Target, a PH (Pleckstrin Homology) domain-containing protein from Actinomycetes, possibly a single domain of it: MPSIELDRERSVLRVTFSAFERLMMLRRRPLEVPFAAVTTVSAEPGWTSQVLGIRKGLVVSGYLKLATFRHPDGTRRLVTMRRGRPLLRIRLSQQTYDELLLSTPEAPALATALDRARGVSS

Starting design, a 66-residue minibinder: GRRVRRIYVRYYYYSKRGRISRRIRRVRRALVRFIENAADAPRTYYVVVSDDDDTVIITATVVVHD

Backbone model:
Amino acid sequence: MPSIELDRERSVLRVTFSAFERLMMLRRRPLEVPFAAVTTVSAEPGWTSQVLGIRKGLVVSGYLKLATFRHPDGTRRLVTMRRGRPLLRIRLSQQTYDELLLSTPEAPALATALDRARGVSS
Amino acid sequence: GRRVRRIYVRYYYYSKRGRISRRIRRVRRALVRFIENAADAPRTYYVVVSDDDDTVIITATVVVHD
Repeated sequence: MPSIELDRERSVLRVTFSAFERLMMLRRRPLEVPFAAVTTVSAEPGWTSQVLGIRKGLVVSGYLKLATFRHPDGTRRLVTMRRGRPLLRIRLSQQTYDELLLSTPEAPALATALDRARGVSS
Repeated sequence: GRRVRRIYVRYYYYSKRGRISRRIRRVRRALVRFIENAADAPRTYYVVVSDDDDTVIITATVVVHD
């Protein structure tokens, strides 16, 4: 699972991937997005099956997604989602991805903290 | 009888180049290691690399025989 941090000094959300996740998604660097780019954030109990249009990464059907997606409607997603883990959903404006779906046991706490941080920055 | 685990790896190429890059070979190797270390049930794994010109799909299927 990725590491998700709020860098309050720089006002950015930082997502750091493991070596395996980086290799599967052909990604070299952490993802950073400004708090001001976050339009909504929420926590969900778990897995969603509504992600379509895989571009790069690993899918294990019904169990694990470590990949980027481009939906036929144009929505771009970065997804690190594991069955049985809480899901952090983050919608973004004017970024490489329109939405992040990130499994983490800290999803509820991160959703609250990021929602507060984005409100101050916007 | 005893259970036997087999890993079947396939490539599907939709590429103008027709070659597998060194990076893609690293992805395949890492995927096989991941399966060997973690897989405990029949599963299908898909790794996809897609851009405007090329699509490479690596599939790995774990089969358990009784």

The site on the target comprised helical residues F20, L23 and M24, nearby loop residues L26 and R28, and a mostly strand stretch from I54 to L64. At the start, the binder's first helix lay against target F20, L23, M24 and L26, while its second strand formed backbone hydrogen bonds with target R55, G57 and V59. All structures and effects on binding described here were computed, and none was tested by experiment. Every mutation was in the binder, and each variant was compared with the working design, the best one up to that point.

The first variant, R43F, replaced a loop arginine that only grazed target V60 and Y63. Predicted affinity fell sharply, and the binder could no longer be placed on the target with confidence. The slight original contacts did not explain so large a loss, though the loop may have needed a polar residue here.

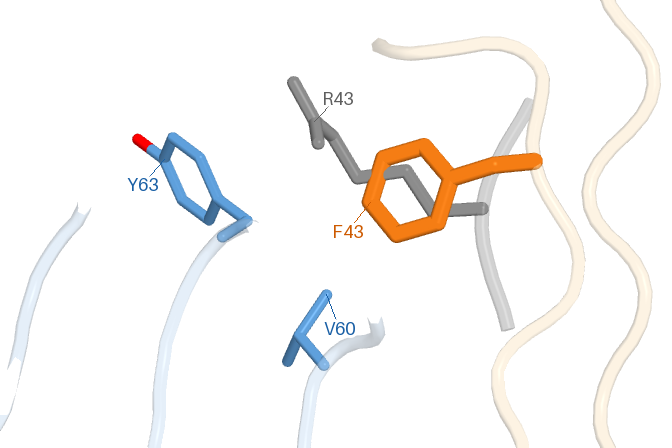
R43F laid onto the earlier pose near target V60 and Y63, with the old side chain gray, the new one orange and target residues blue. The close-ups each come from a single predicted structure, whose polar contacts are dashed; the text goes by what most predictions agree on, which may be fewer bonds.

V48T put a hydroxyl on a second-strand residue that rested against target I54 and paired with the backbone of target G57. Predicted affinity was essentially unchanged. The pose shifted: T48 still touched target I54 but paired with target V59, and binder Y46 moved its backbone bond to target S61. The strand could apparently adopt either alignment at little cost. The starting design was retained.

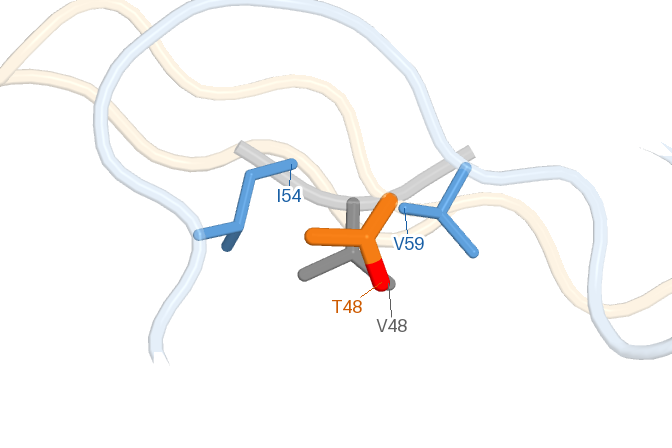
V48T with target I54 and V59, the old binder laid onto the new pose.

V49W enlarged the next strand residue, whose valine touched only target L26. Predicted affinity rose, and this became the working design. In a shifted pose, the tryptophan lay against target M24, L26, G57 and L58 and hydrogen-bonded to the M24 backbone. Binder L31 also reached target M24 and L58, and binder F34 reached target L64, although some strand contacts were lost. The indole probably helped by bridging the target's helix and strand, with its NH satisfying a backbone carbonyl.

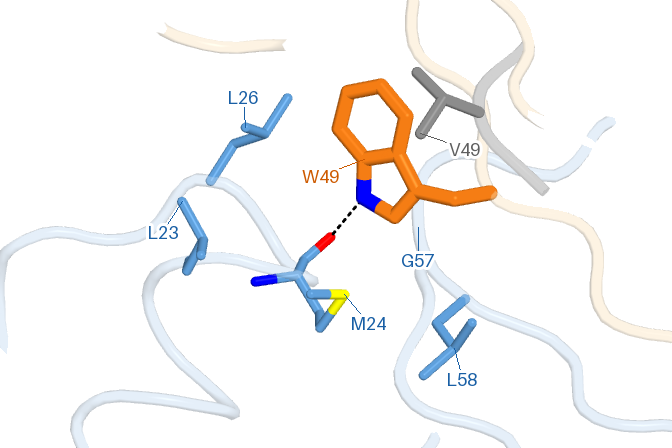
V49W with target L23, M24, L26, G57 and L58, the old binder laid onto the new pose.

In the first helix, A30F placed a ring where alanine now sat against target F20. The variant scored far below the working design. F30 still touched F20, but binder V27, L31 and F34 lost their contacts with target L23, M24 and F20, respectively, while F34 gained target V60. The added bulk likely wedged the two helices apart.

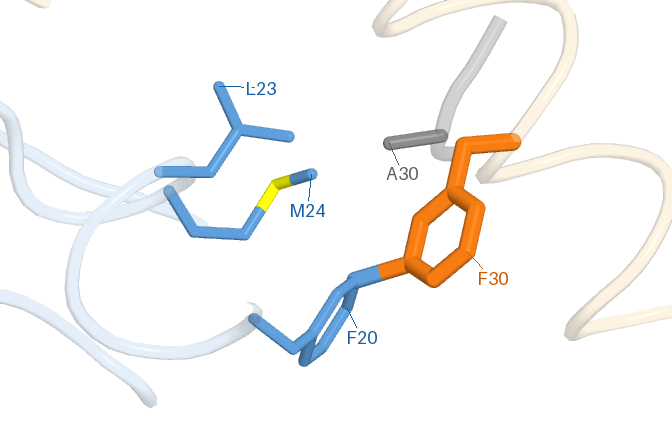
A30F beside target F20, L23 and M24.

A30S gave the same alanine, next to target F20, a hydroxyl group. This was predicted to be harmful, though less so than phenylalanine. Serine kept the contact and nothing changed elsewhere, so the cost may have come from a polar group facing a nonpolar ring, or from serine's weaker preference for helices.

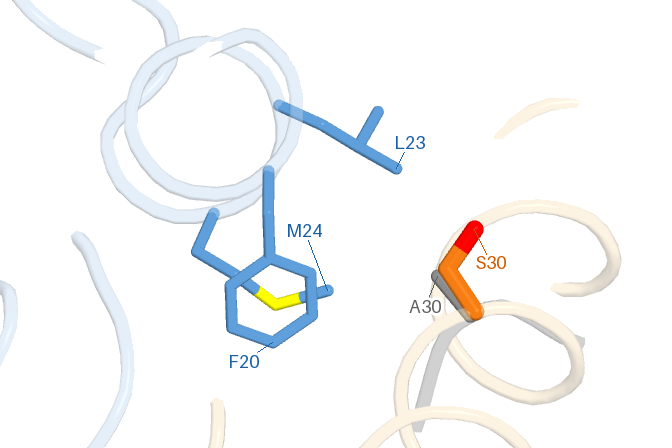
A30S beside target F20, L23 and M24.

V48F changed a valine that, in the working design, touched target R55 and paired with the backbone of target V59. Predicted affinity held level, and the mutation was not kept. Phenylalanine preserved the backbone bond without the R55 contact, suggesting that the main chain mattered more here than the side chain.

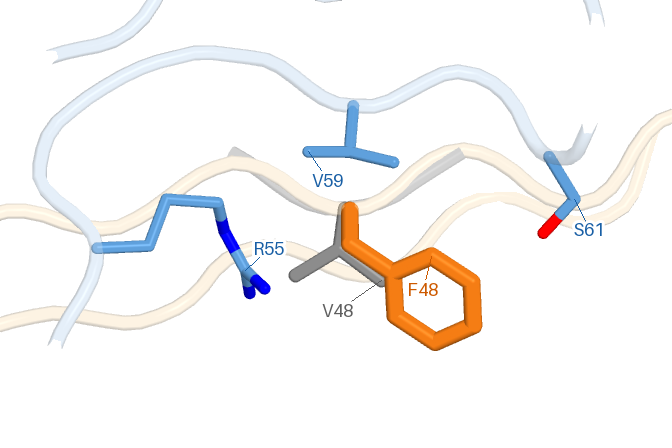
V48F near target R55, V59 and S61.

V48F+W49V combined that substitution beside target R55 with removal of the tryptophan spanning target M24, L26, G57 and L58. Predicted affinity was lower. V49 reached only target L26, and the strand returned to its starting alignment, with F48 paired to target G57. Since V48F alone had been neutral, the loss most likely came from giving up W49.

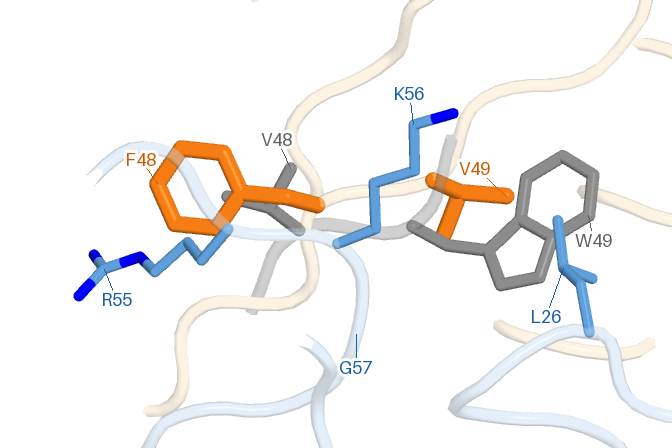
V48F+W49V with target L26, R55, K56 and G57, the old binder laid onto the new pose.

V48R introduced a positive charge at the valine that touched target R55 and paired with target V59. It was predicted to be harmless but brought no gain, so valine stayed. Arginine kept both contacts despite lying close to the like charge of R55. Together with threonine and phenylalanine, it pointed to a position largely indifferent to side-chain chemistry.

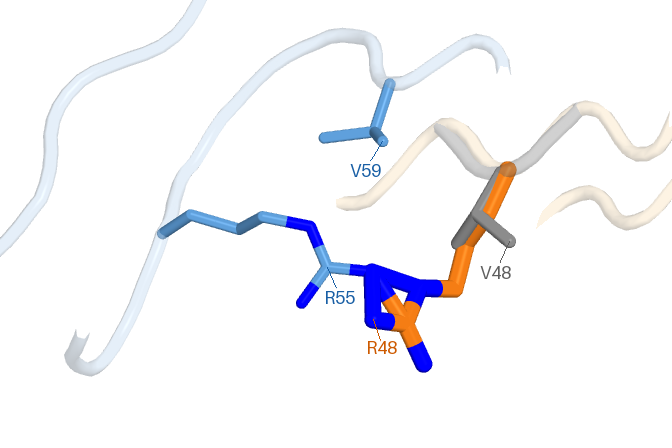
V48R near target R55 and V59.

A30G removed the methyl group that met target F20. Predicted affinity was much lower, and no reliable bound arrangement emerged. Glycine probably sacrificed both nonpolar contact and helix stability. With larger, more polar and smaller replacements all scoring below it, alanine appeared to fit this spot closely.

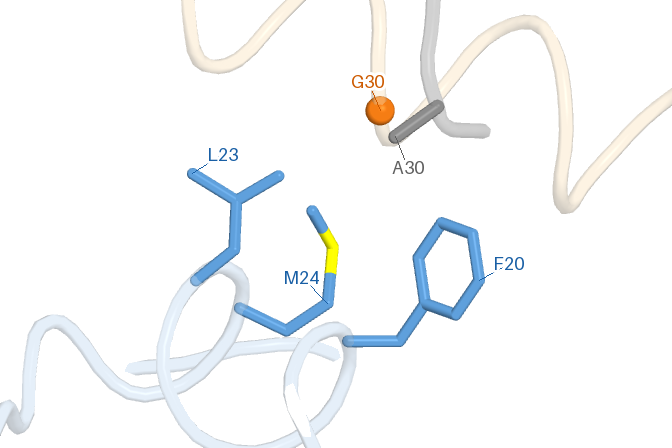
A30G beside target F20, L23 and M24.

A38F+D52W altered two loop residues: A38 had no lasting contact with the target, and D52 lay against target K56 in a salt bridge. The pair scored above the working design and was carried forward. F38 settled against target V60, Y63 and L64, while W52 lay along target R55. The salt bridge from position 52 was lost, as were the contacts of binder V48 and S50 with target R55. Covering more hydrophobic surface plausibly outweighed these losses, but this variant alone could not divide the credit.

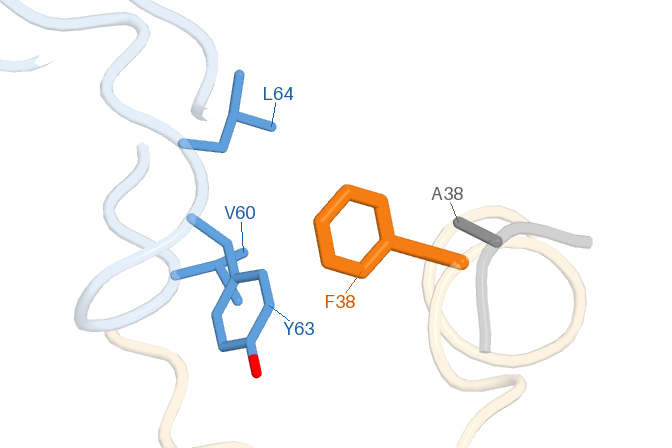
A38F, from A38F+D52W, with target V60, Y63 and L64.

L31I+D51S changed a helix leucine touching target M24 and L58 and a strand aspartate touching target L26. Predicted affinity barely moved, and neither mutation was adopted. Isoleucine kept the leucine's contacts, serine only brushed target L26, R55 and K56, and binder F38 lost target V60. A similar aliphatic side chain seemed adequate at 31, although opposing effects could have cancelled.

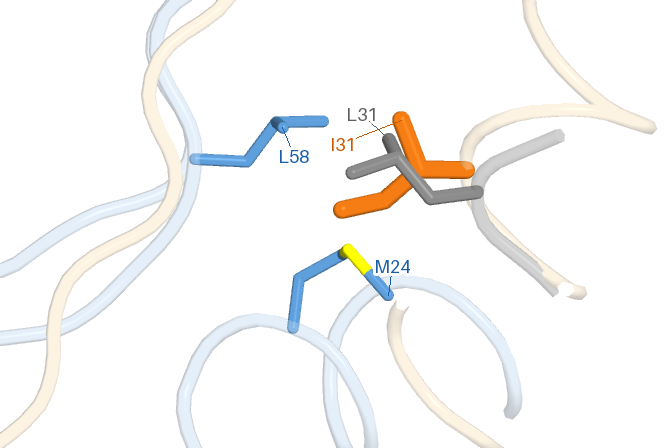
L31I, from L31I+D51S, with target M24 and L58.

F38A took away the ring lying on target V60, Y63 and L64 while leaving binder W52 in place. Predicted affinity fell steeply. Alanine scarcely reached target Y63, and binder R43 and Y45 lost their contacts with that tyrosine too. This isolated F38 as an important contributor and the likely source of the earlier paired gain, with no evidence that W52 helped by itself.

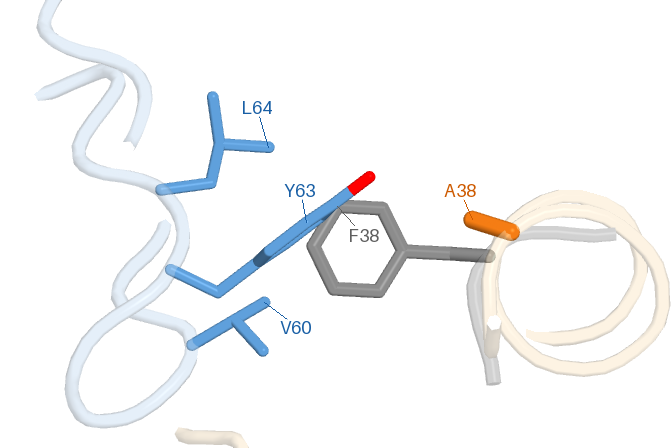
F38A with target V60, Y63 and L64.

Y45V+W49L shrank two strand aromatics, the tyrosine against target Y63 and the tryptophan against target M24, L26, G57 and L58. The combination was predicted to be very harmful. No dependable pose was available to show new contacts. Leucine lacks the reach and hydrogen-bond donor of tryptophan, which fitted the earlier results at 49, but Y45V may have shared the blame.

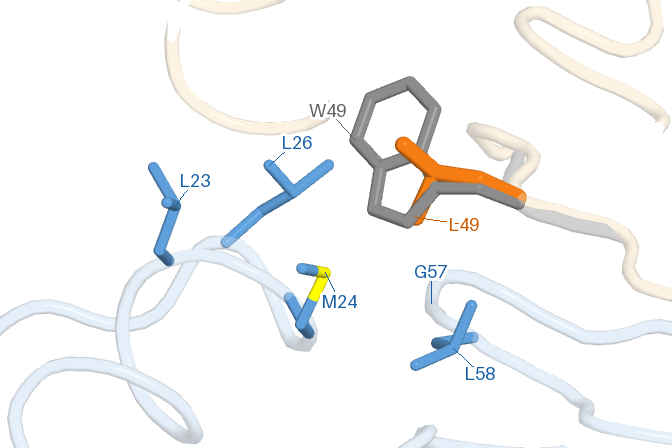
W49L, from Y45V+W49L, with target L23, M24, L26, G57 and L58.

Y46L replaced a strand tyrosine whose only steady contact was a backbone pairing with target S61. Predicted affinity was higher, and L46 joined the working design. Its backbone kept that pairing and made a further hydrogen bond to S61. Binder F34 and Y45 gained contact with target V60, while binder R43 lost its hydrogen bond to target Y63. The leucine side chain made no contact itself, so it may have acted by letting the strand seat better.

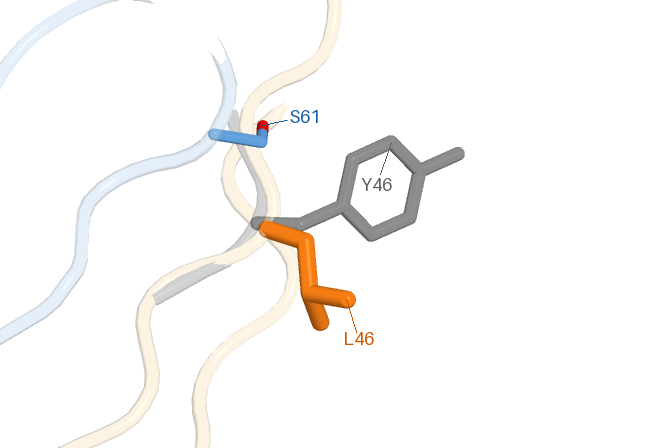
Y46L beside target S61.

R26V+D51E changed a helix arginine resting on target L23 and the aspartate that now touched target L26 and formed a salt bridge with target K56. The variant scored below the working design. V26 kept the L23 contact, but E51 only skimmed the target, and binder W52 and D53 lost their bonds to target R55. Gains elsewhere, including a salt bridge from binder D40 to target R83, did not compensate. The longer glutamate may have unsettled the end of the strand, though neither mutation was tried alone.

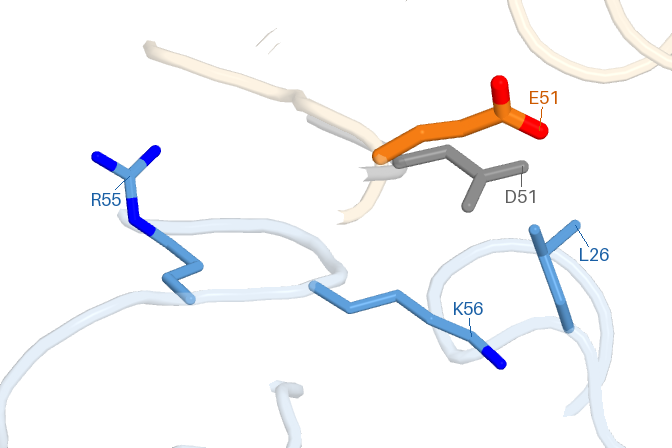
D51E, from R26V+D51E, with target L26, R55 and K56.

F34I+L46M replaced the helix phenylalanine that touched target F20, V60 and L64, along with the leucine bonded to target S61. Predicted affinity fell by a wide margin, and the complex could not be modeled with confidence. A short, beta-branched isoleucine would be expected to cover less of that patch and suit a helix less well, but the methionine's share could not be separated.

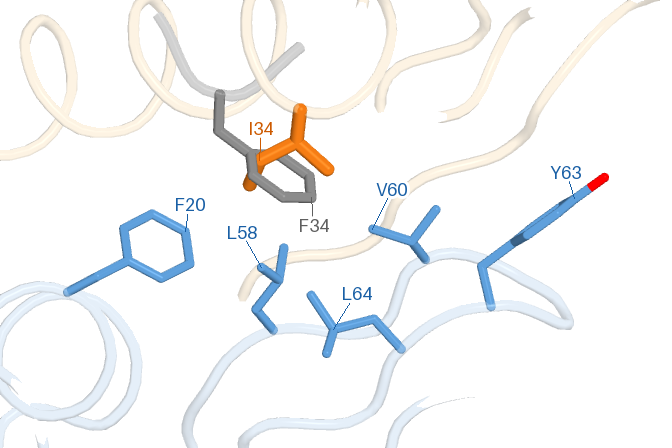
F34I, from F34I+L46M, with target F20, L58, V60, Y63 and L64.

F34L changed only the ring between target F20, V60 and L64. This variant scored far below the working design. Leucine held on to F20 but reached neither V60 nor L64, and a regained contact between binder L31 and target M24 did not make up for it. Hydrophobicity alone seemed insufficient at 34, where the ring's span probably linked the target's helix to its strands.

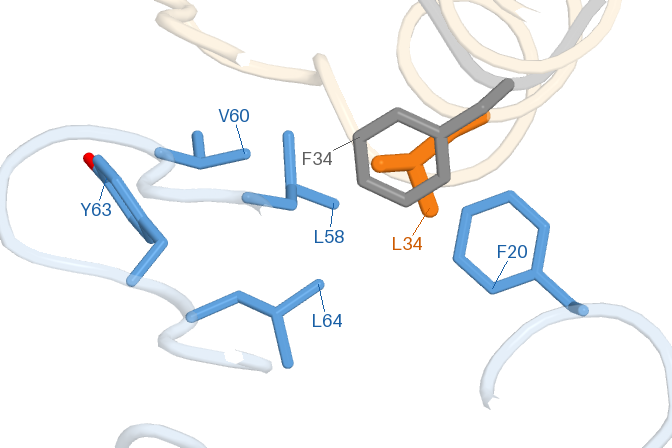
F34L with target F20, L58, V60, Y63 and L64.

L46R put a long, charged side chain on the residue whose backbone bonded to target S61. Predicted affinity fell. The main-chain pairing survived, but the additional hydrogen bond to S61 did not. Farther along, binder D51 no longer packed against target K56, and binder W52 lost its backbone bond to target R55. As with the tyrosine comparison, this side chain seemed to influence how the whole strand sat.

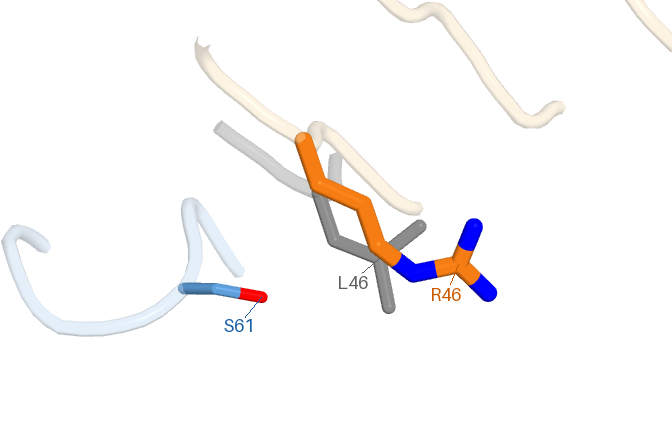
L46R beside target S61.

I24P substituted a first-helix isoleucine that made only glancing contact with target L26. The mutation was predicted to be harmful. Proline had no persistent contact with the target, and binder D40 newly touched target Y63. Because so little contact was lost, the likelier cause was distortion of the helix by proline, which has no backbone NH to donate.

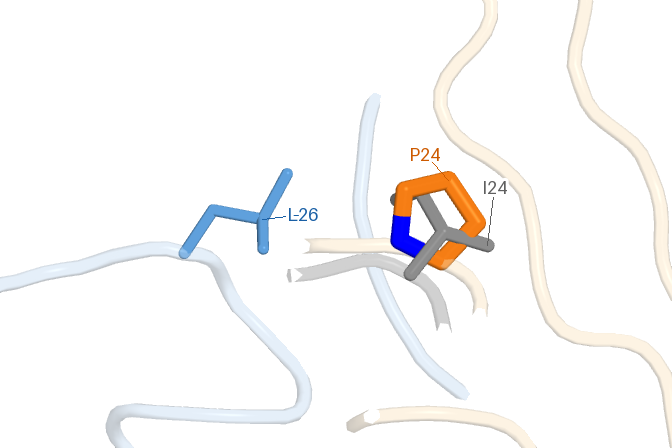
I24P near target L26.

The best design overall carried A38F+Y46L+V49W+D52W. Its predicted affinity was far higher than that of the starting design, and its interface was modeled with confidence.

Final sequence: GRRVRRIYVRYYYYSKRGRISRRIRRVRRALVRFIENFADAPRTYLVVWSDWDDTVIITATVVVHD

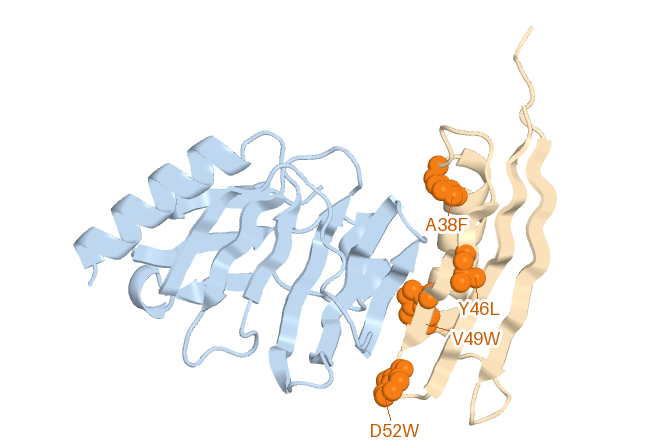
The whole final complex, with the target pale blue, the binder pale orange and side chains that differ from the start as orange spheres.

Taken together, the predictions favored a binder that paired a strand with the target's backbone at R55, G57, V59 and S61 and covered the neighboring hydrophobic surface with aromatic side chains. The best-supported binder residues were W49, bridging target M24, L26 and L58 and bonding to the M24 backbone; F34, spanning target F20, V60 and L64; and F38, against target V60 and Y63. Alanine was preferred at binder position 30 and leucine at 46, whereas 48 accepted polar, aromatic and charged residues. Binder D51 and D53 offered complementary charge to the basic patch at target R55 and K56, and W52 lay on target R55, although no individual benefit was established for these residues.

The predictions argued against shrinking the aromatics at binder positions 34, 38 and 49, placing phenylalanine, serine or glycine at 30, and introducing phenylalanine at 43, arginine at 46 or proline at 24 in the contacting helix.